# Designing a minibinder against a Linum S-protein homolog

The starting design is a 63-residue minibinder that pairs its fourth strand with a strand of its target, an S-protein homolog from Linum. All structures and binding outcomes here are computed by a model rather than measured.

Target sequence: MTTAAASLATTAWMVMAILIMGPSPTTAEEGQTLTDKTTVQITNGLKVQLTAHCKSKDDDIGEKSLAFDDSFGWTFYPNYIPNTLFFCSFEWDGSGGKKYFDIYDAKRDEQRCTDCKWAIFHNGPCFYDEKAKLYDDCYPFNDS

Starting design: KKFFIRLPSGEVVEKYSGDVSVDELKGAQSVVVTDNNGEITVYKRADIAKLSDADLEEIIADN

Backbone model:
Amino acid sequence: MTTAAASLATTAWMVMAILIMGPSPTTAEEGQTLTDKTTVQITNGLKVQLTAHCKSKDDDIGEKSLAFDDSFGWTFYPNYIPNTLFFCSFEWDGSGGKKYFDIYDAKRDEQRCTDCKWAIFHNGPCFYDEKAKLYDDCYPFNDS
Amino acid sequence: KKFFIRLPSGEVVEKYSGDVSVDELKGAQSVVVTDNNGEITVYKRADIAKLSDADLEEIIADN
Repeated sequence: MTTAAASLATTAWMVMAILIMGPSPTTAEEGQTLTDKTTVQITNGLKVQLTAHCKSKDDDIGEKSLAFDDSFGWTFYPNYIPNTLFFCSFEWDGSGGKKYFDIYDAKRDEQRCTDCKWAIFHNGPCFYDEKAKLYDDCYPFNDS
Repeated sequence: KKFFIRLPSGEVVEKYSGDVSVDELKGAQSVVVTDNNGEITVYKRADIAKLSDADLEEIIADN
């Protein structure tokens, strides 16, 4: 008769050492970045010289004179500032005075473009369709 | 670079690289910057407040 019942209970240590957590070693965030960059580009689609003058409430982009197929633009940071608005006047030989358009309106544009491309034609500005590679989304100039 | 700096008073001051300081940008209501390639950038007061002094130094640098 041989009874060999060696039962070794191995108790694994389950007491977690207290982790002394100093303040997380966060790399100090130096400043904030401007991450919501938006660019507006305006191309002259007219076969005549186009004078364009774009502004916001506080900013004047300057008067631009464009030959056919010439472009200008500017960059800004909407940064959830409500109702960012840039409005332009357009004038050309035969326009009968200045034509106006809200070239960037946050309500219309903030959710659709960060590179907002327009071409100016006799009947109004046309927005660039990236899928079609064409300026085929056209609007009348402001009449009010 | 060319700078149009709008002051809180509404006055706009035209300046060029070498004549603009970081403190002037921090005091602005808005700034329109045309770089040497003709690229135009608009900075509002809220944008400037988010930028570090190093970022502002890069904006005023003549490059």

Binder Ile40 and Val42 form backbone hydrogen bonds with target Thr75. Binder Arg6, Ser30 and Lys44 meet an acidic loop at target Asp58 and Asp59, while the binder's second helix lies against target Leu34 and Tyr77.

Each step modifies the best design so far. Residues belong to the binder unless labelled as the target's.

## The aromatic patch and acidic loop

Q: Val32 touches target Asp59, Lys44 forms a salt bridge with it, and Asp47 rests against target Leu34 and Tyr77. What does p.Val32Ile/p.Lys44Tyr/p.Asp47Phe do?

A: It ranks better and is carried forward. Tyr44 meets target Phe76, Tyr77 and Ile81, Phe47 meets target Tyr77 and Tyr80, and Ile32 only grazes the acidic loop. Covering this aromatic patch probably helps, though this step isolates no substitution.

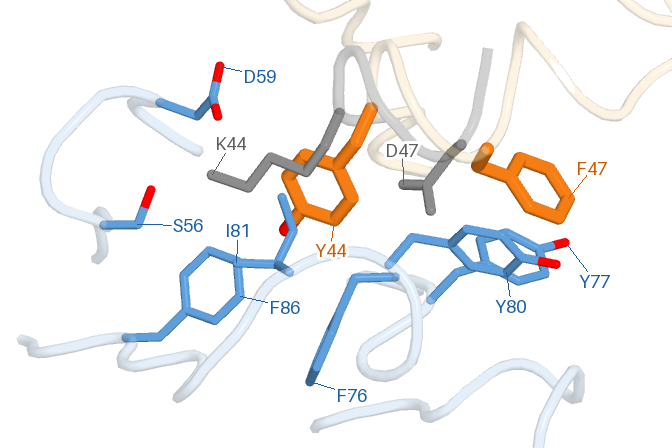
The substitutions p.Lys44Tyr/p.Asp47Phe, old side chains gray and new ones orange, with target Phe76, Tyr77 and Tyr80 in blue. Throughout, dashed lines are the polar contacts of just the one model drawn; a bond that most other predictions lack is treated as absent in the text.

Q: Arg6, in the first strand, hydrogen-bonds to the backbone of target Asp58 and pairs with target Asp59. How does p.Arg6Lys fare?

A: It ranks worse. Lysine keeps the hydrogen bond, but its salt bridge goes to target Asp58. Arginine's broader charged group may span the two aspartates better.

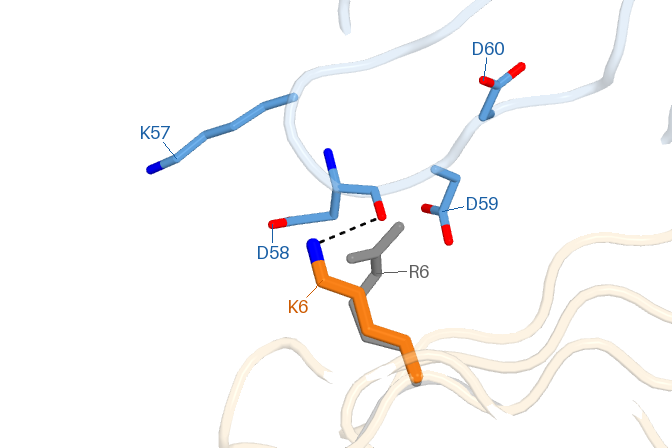
View of p.Arg6Lys with target Asp58 and Asp59.

Q: Arg6 and third-strand Ser30 hydrogen-bond to the acidic loop, and Val42 pairs with target Thr75. What follows from p.Arg6Ala/p.Ser30Tyr/p.Val42Phe?

A: The variant ranks far worse and cannot be placed reliably on the target. Lost polar bonds or added bulk could be responsible.

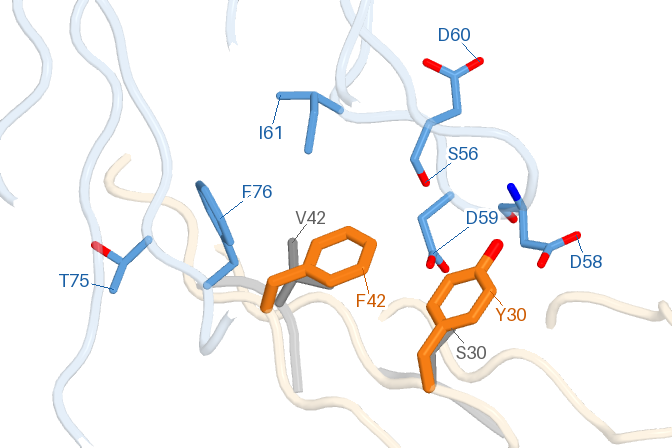
Overlay of p.Ser30Tyr/p.Val42Phe on the earlier pose, near target Asp59 and Ile61.

Q: Val42 sits in the paired strand, and Lys50 reaches target Tyr80 from the helix. What about p.Val42Tyr/p.Lys50Trp?

A: This ranks far worse, leaving the binding arrangement uncertain. Either large ring might crowd the interface.

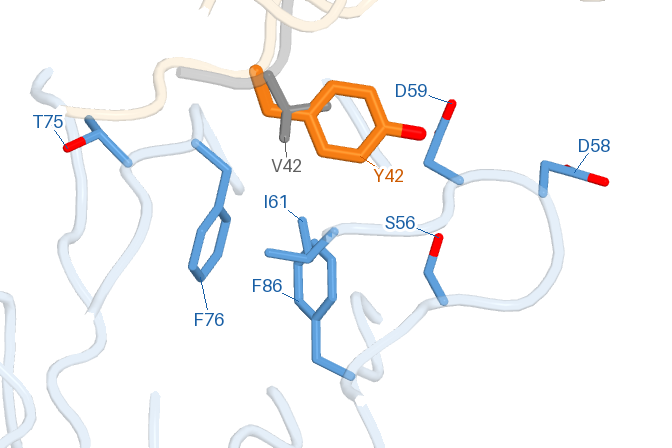
Overlay of p.Val42Tyr on the earlier pose, near target Ile61 and Phe86.

Q: Ile32 grazes the acidic loop, Tyr43 touches target Tyr77, and Lys50 touches target Tyr80. Where does p.Ile32Asn/p.Tyr43Asn/p.Lys50Arg rank?

A: Far worse, and no dependable complex emerges. The asparagines may remove nonpolar packing that supports the fold or interface.

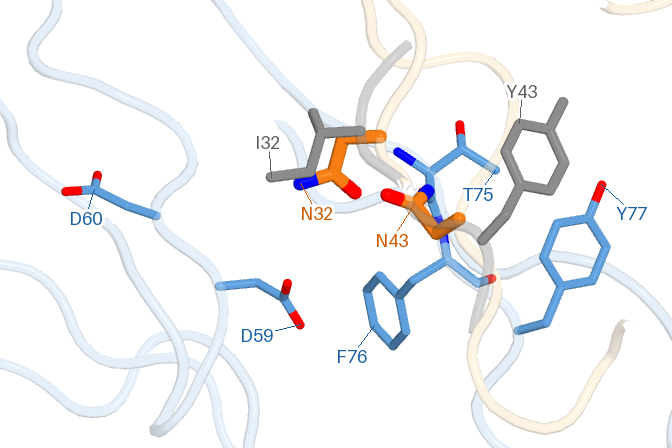
Overlay of p.Ile32Asn/p.Tyr43Asn on the earlier pose, near target Asp59 and Tyr77.

Q: Ser30 hydrogen-bonds to target Asp59, while Tyr43 and Tyr44 lie on the aromatic patch. How does p.Ser30Ala/p.Tyr43Val/p.Tyr44Phe compare?

A: It ranks far worse, with its placement unresolved. Two hydroxyls and a whole phenol ring disappear together, so the costs cannot be separated.

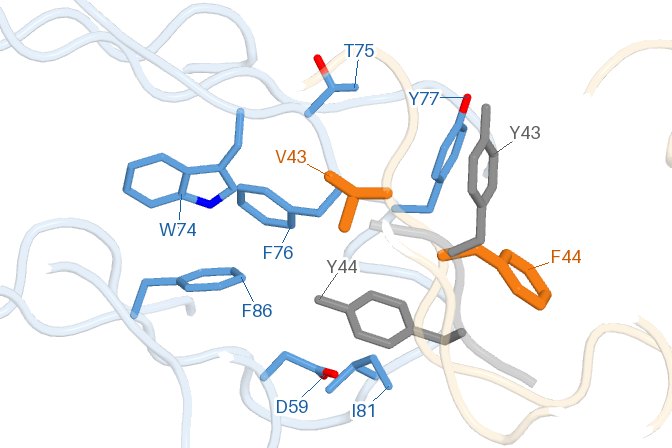
Overlay of p.Tyr43Val/p.Tyr44Phe on the earlier pose, near target Phe76 and Tyr77.

## The paired strand and adjoining helix

Q: Ile40 lies against target Trp74 and pairs with target Thr75. What does p.Ile40Val do?

A: The design ranks worse. Both contacts persist, so they offer no clear explanation; valine may simply cover less of the tryptophan.

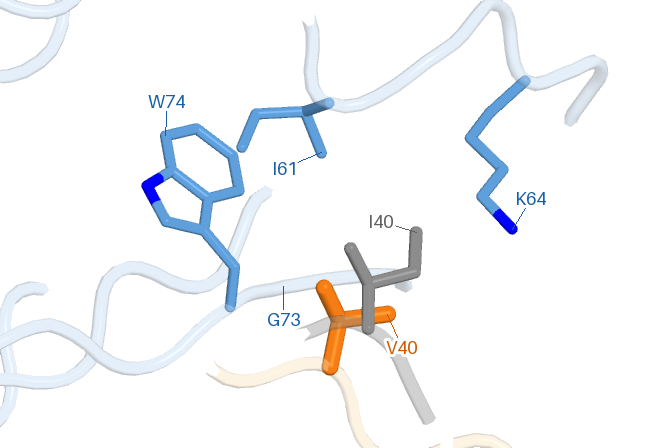
View of p.Ile40Val with target Trp74.

Q: Ile32 skims the acidic loop, Arg45 has no lasting target contact, and Phe47 touches target Tyr77 and Tyr80. How does p.Ile32Val/p.Arg45Lys/p.Phe47Asp fare?

A: It ranks far worse. Val32 touches target Asp59, Lys45 stays free, and Asp47 meets target Leu34 and Tyr77 but not Tyr80. A carboxylate probably suits this patch poorly, although the other substitutions may contribute.

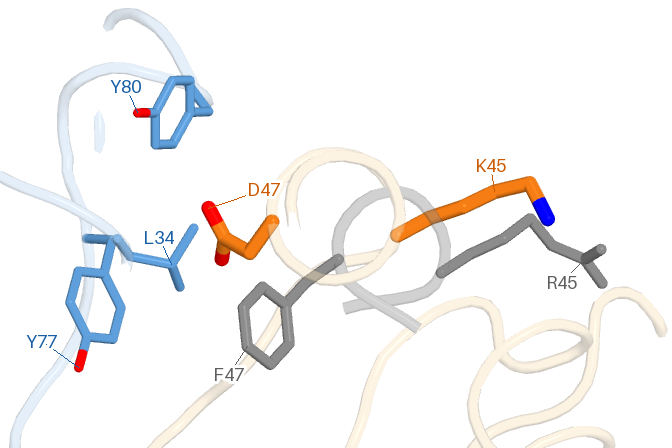
View of p.Arg45Lys/p.Phe47Asp with target Leu34, Tyr77 and Tyr80.

Q: Val42 contacts the target only through its backbone bond to target Thr75. What happens with p.Val42Ile?

A: The result ranks better and becomes the best design so far. Ile42 keeps that bond and reaches target Asp59, Ile61 and Phe86, suggesting that its extra carbon fills a gap.

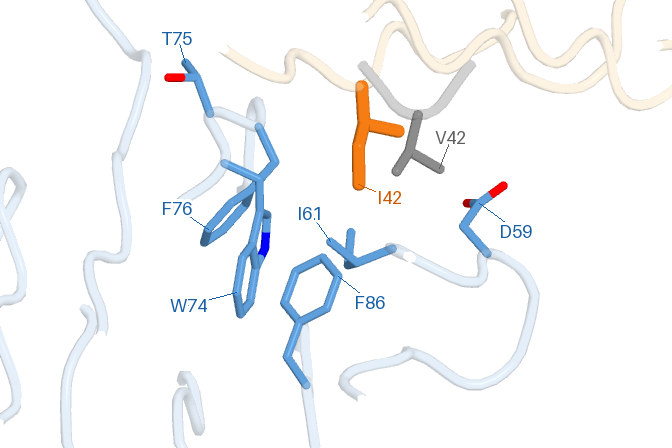
View of p.Val42Ile with target Asp59, Ile61 and Phe86.

Q: Thr41 rests against target Thr75. How does p.Thr41Phe compare?

A: It ranks worse. Phe41 touches the same residue, but nearby contacts rearrange, and Tyr44 loses target Tyr77 and Tyr80. The ring may shift how the strand sits.

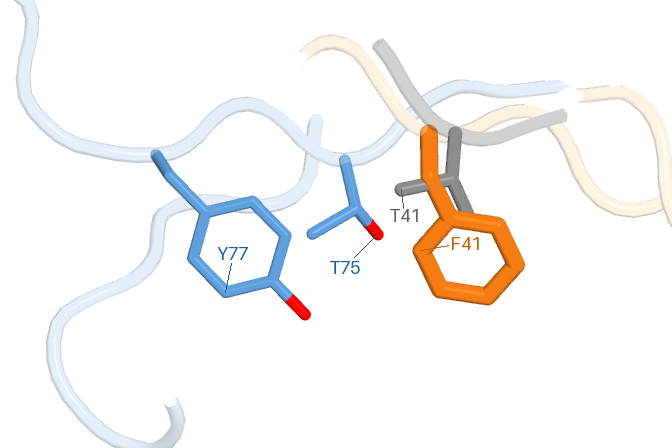
View of p.Thr41Phe with target Thr75 and Tyr77.

Q: Thr41 touches target Thr75, Ile42 reaches target Ile61 and Phe86, and Phe47 now spans target Thr33, Leu34, Tyr77 and Tyr80. What about p.Thr41Tyr/p.Ile42Val/p.Phe47Gln?

A: This combination ranks worse. Tyr41 stays on target Thr75, and Gln47 keeps both tyrosines while hydrogen-bonding to the backbone of target Thr33. Val42 loses isoleucine's side-chain contacts, likely part of the cost.

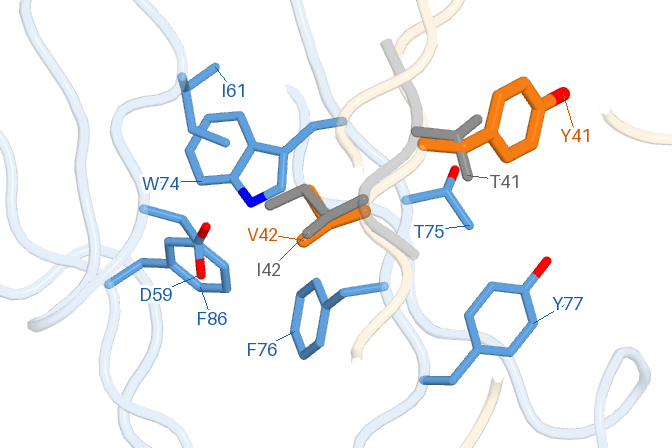
View of p.Thr41Tyr/p.Ile42Val with target Ile61, Thr75 and Phe86.

Q: Neither Glu39 in the strand nor Arg45 in the helix consistently touches the target. Where does p.Glu39Asp/p.Arg45Lys rank?

A: About the same, so it is not kept. Both replacements preserve charge and stay off the interface, which plausibly explains why.

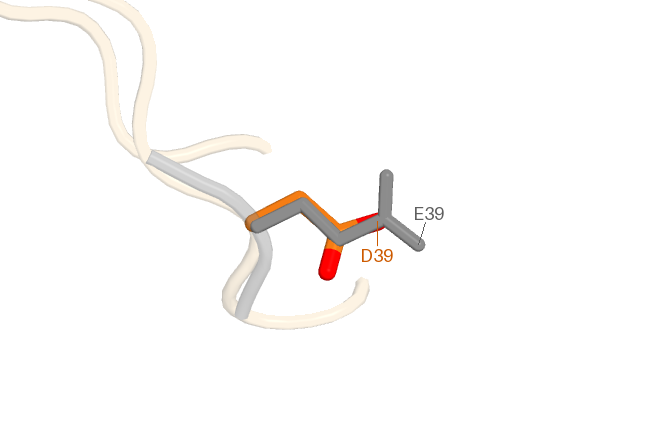
View of p.Glu39Asp, with no target residue close enough to draw.

Q: Ile32 brushes the acidic loop, and Phe47 covers target Thr33, Leu34, Tyr77 and Tyr80. What does p.Ile32Val/p.Phe47Ile do?

A: The ranking hardly moves, and the pair is not adopted. Val32 touches target Asp59, and Ile47 keeps all but target Leu34. Position 47 may need nonpolar bulk more than a ring.

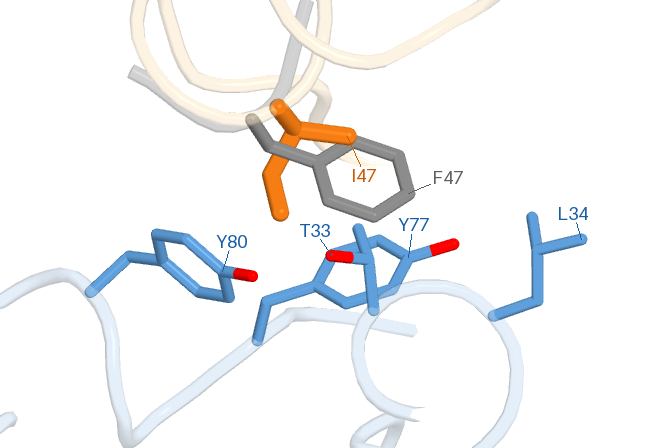
View of p.Phe47Ile with target Thr33, Tyr77 and Tyr80.

Q: Ile40 touches target Trp74, Ile42 target Asp59, Ile61 and Phe86, and Lys50 target Tyr80. How does p.Ile40Thr/p.Ile42Tyr/p.Lys50Gly fare?

A: It ranks far worse. Thr40 retains its partners, Tyr42 hydrogen-bonds to target Asp59 but trades target Ile61 for Phe76, and Gly50 loses contact. Polarity at 40, bulk at 42 and a glycine-loosened helix could each contribute.

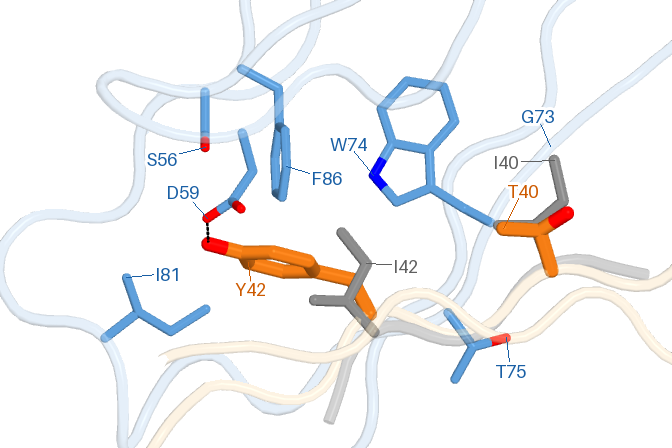
View of p.Ile40Thr/p.Ile42Tyr with target Asp59, Trp74 and Phe86.

## Beyond the interface rim

Q: Ala54, in the third helix, has no regular target partner. What follows from p.Ala54Glu?

A: It ranks about level and is not kept. Ile42 loses its contact with target Asp59, but Glu54 itself is probably too distant to matter.

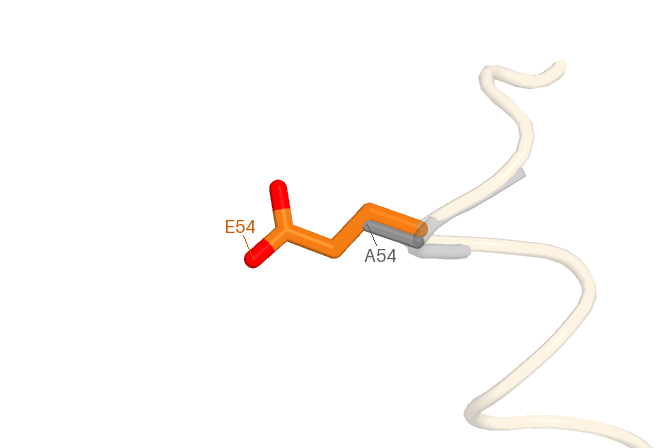
View of p.Ala54Glu, with no target residue close enough to draw.

Q: Gln29, in the third strand, and Arg45 both lack lasting target contacts. What follows from p.Gln29Gly/p.Arg45Lys?

A: The pair ranks better and is carried forward. Neither new residue engages the target, so contacts do not explain the gain, and neither substitution is tested alone.

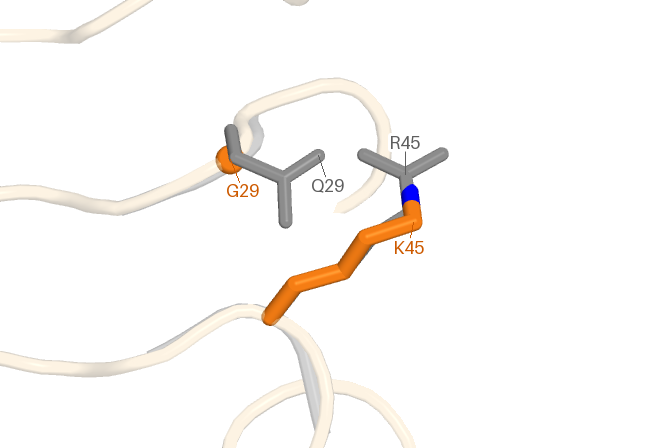
View of p.Gln29Gly/p.Arg45Lys, with no target residue close enough to draw.

## Where the strand meets the aromatic patch

Q: Ile42 contacts target Asp59, Ile61 and Phe86, and Phe47 target Tyr77 and Tyr80. How does p.Ile42Leu/p.Phe47Asp compare?

A: It ranks far worse. Leu42 misses target Ile61, Asp47 trades target Tyr80 for Leu34, and Tyr44 slips off target Phe76 and Tyr77. Poorer nonpolar packing is the likely cause, with each substitution's share unknown.

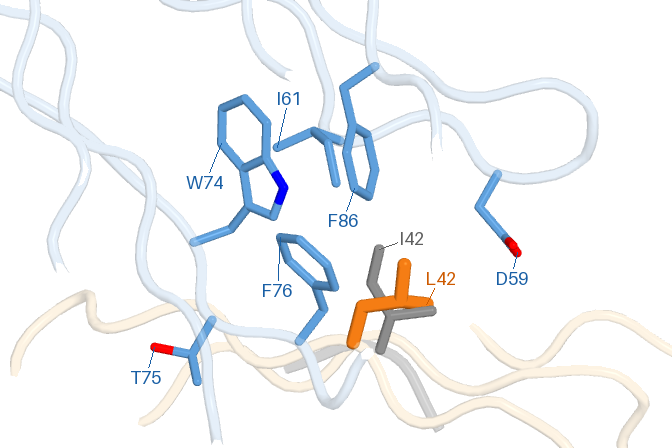
View of p.Ile42Leu with target Asp59, Ile61 and Phe86.

Q: Tyr44 nestles against target Phe76, Tyr77 and Ile81. What does p.Tyr44Lys do?

A: The design ranks worse. Lys44 keeps target Ile81 and forms salt bridges with target Asp58 and Asp59, while Arg6 loses its own. Aromatic packing appears more valuable here than another charge competing for the loop.

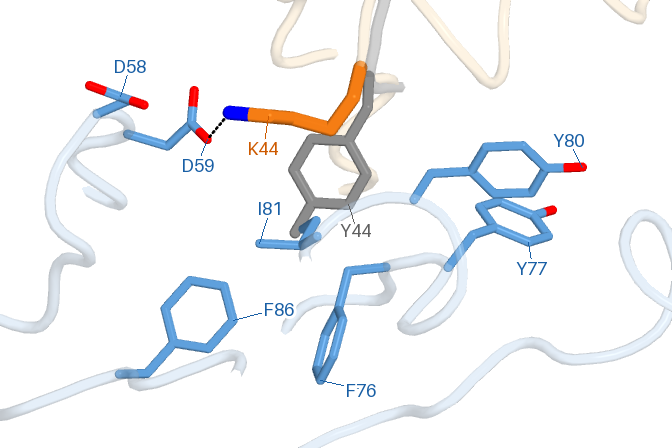
View of p.Tyr44Lys with target Asp58, Asp59, Phe76 and Tyr77.

Q: Ile32 grazes the acidic loop, while Tyr44 and Phe47 cover the aromatic patch. Where does p.Ile32Val/p.Tyr44Lys/p.Phe47Asp rank?

A: Worse than the best design so far. Val32 touches target Asp59, Lys44 pairs with both loop aspartates and touches target Tyr80 and Ile81, and Asp47 meets target Leu34 and Tyr77. These contacts apparently do not make up for the two rings.

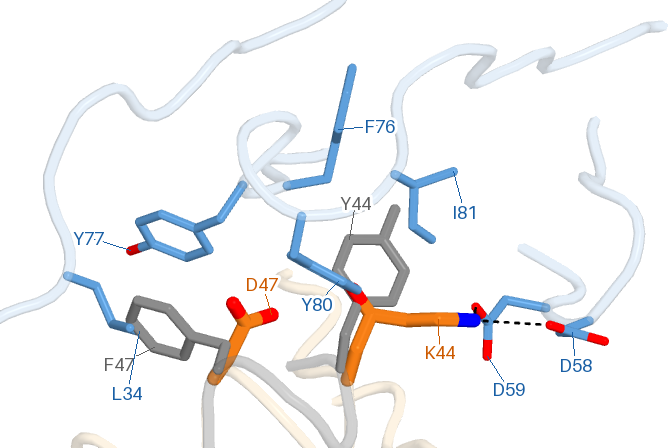
View of p.Tyr44Lys/p.Phe47Asp with target Leu34, Asp59, Tyr77 and Tyr80.

## The whole interface

The overall best design carries p.Gln29Gly/p.Val32Ile/p.Val42Ile/p.Lys44Tyr/p.Arg45Lys/p.Asp47Phe. It ranks far better than the start, and its interface is predicted with confidence.

Final design: KKFFIRLPSGEVVEKYSGDVSVDELKGAGSVIVTDNNGEITIYYKAFIAKLSDADLEEIIADN

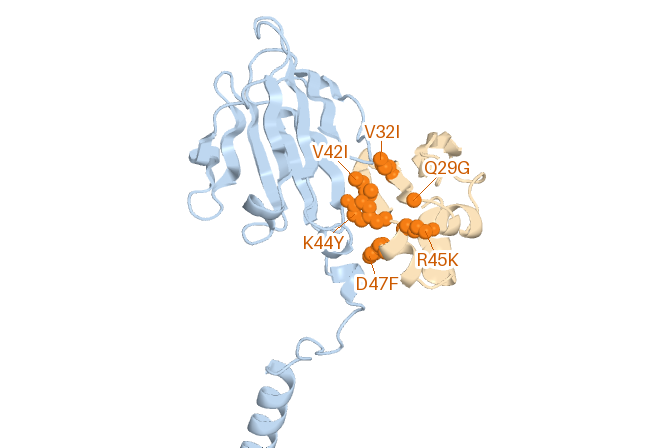
The final complex, target pale blue and binder pale orange, with side chains that differ from the start as orange spheres.

The predictions favor a binder strand paired with target Thr75, with isoleucine at 40 against target Trp74 and isoleucine at 42 reaching target Ile61 and Phe86. Over target Phe76, Tyr77, Tyr80 and Ile81, they favor tyrosine at 44 and a nonpolar residue at 47, such as phenylalanine or perhaps isoleucine. At the acidic loop, they prefer arginine to lysine at 6. Ser30, Tyr43 and Lys50 also make contacts and seem worth keeping, though they are only changed in combinations.

The predictions disfavor shortening either strand isoleucine, an aromatic ring at 41 and lysine at 44. On evidence from combined substitutions, they also argue against a ring at 42 and aspartate at 47.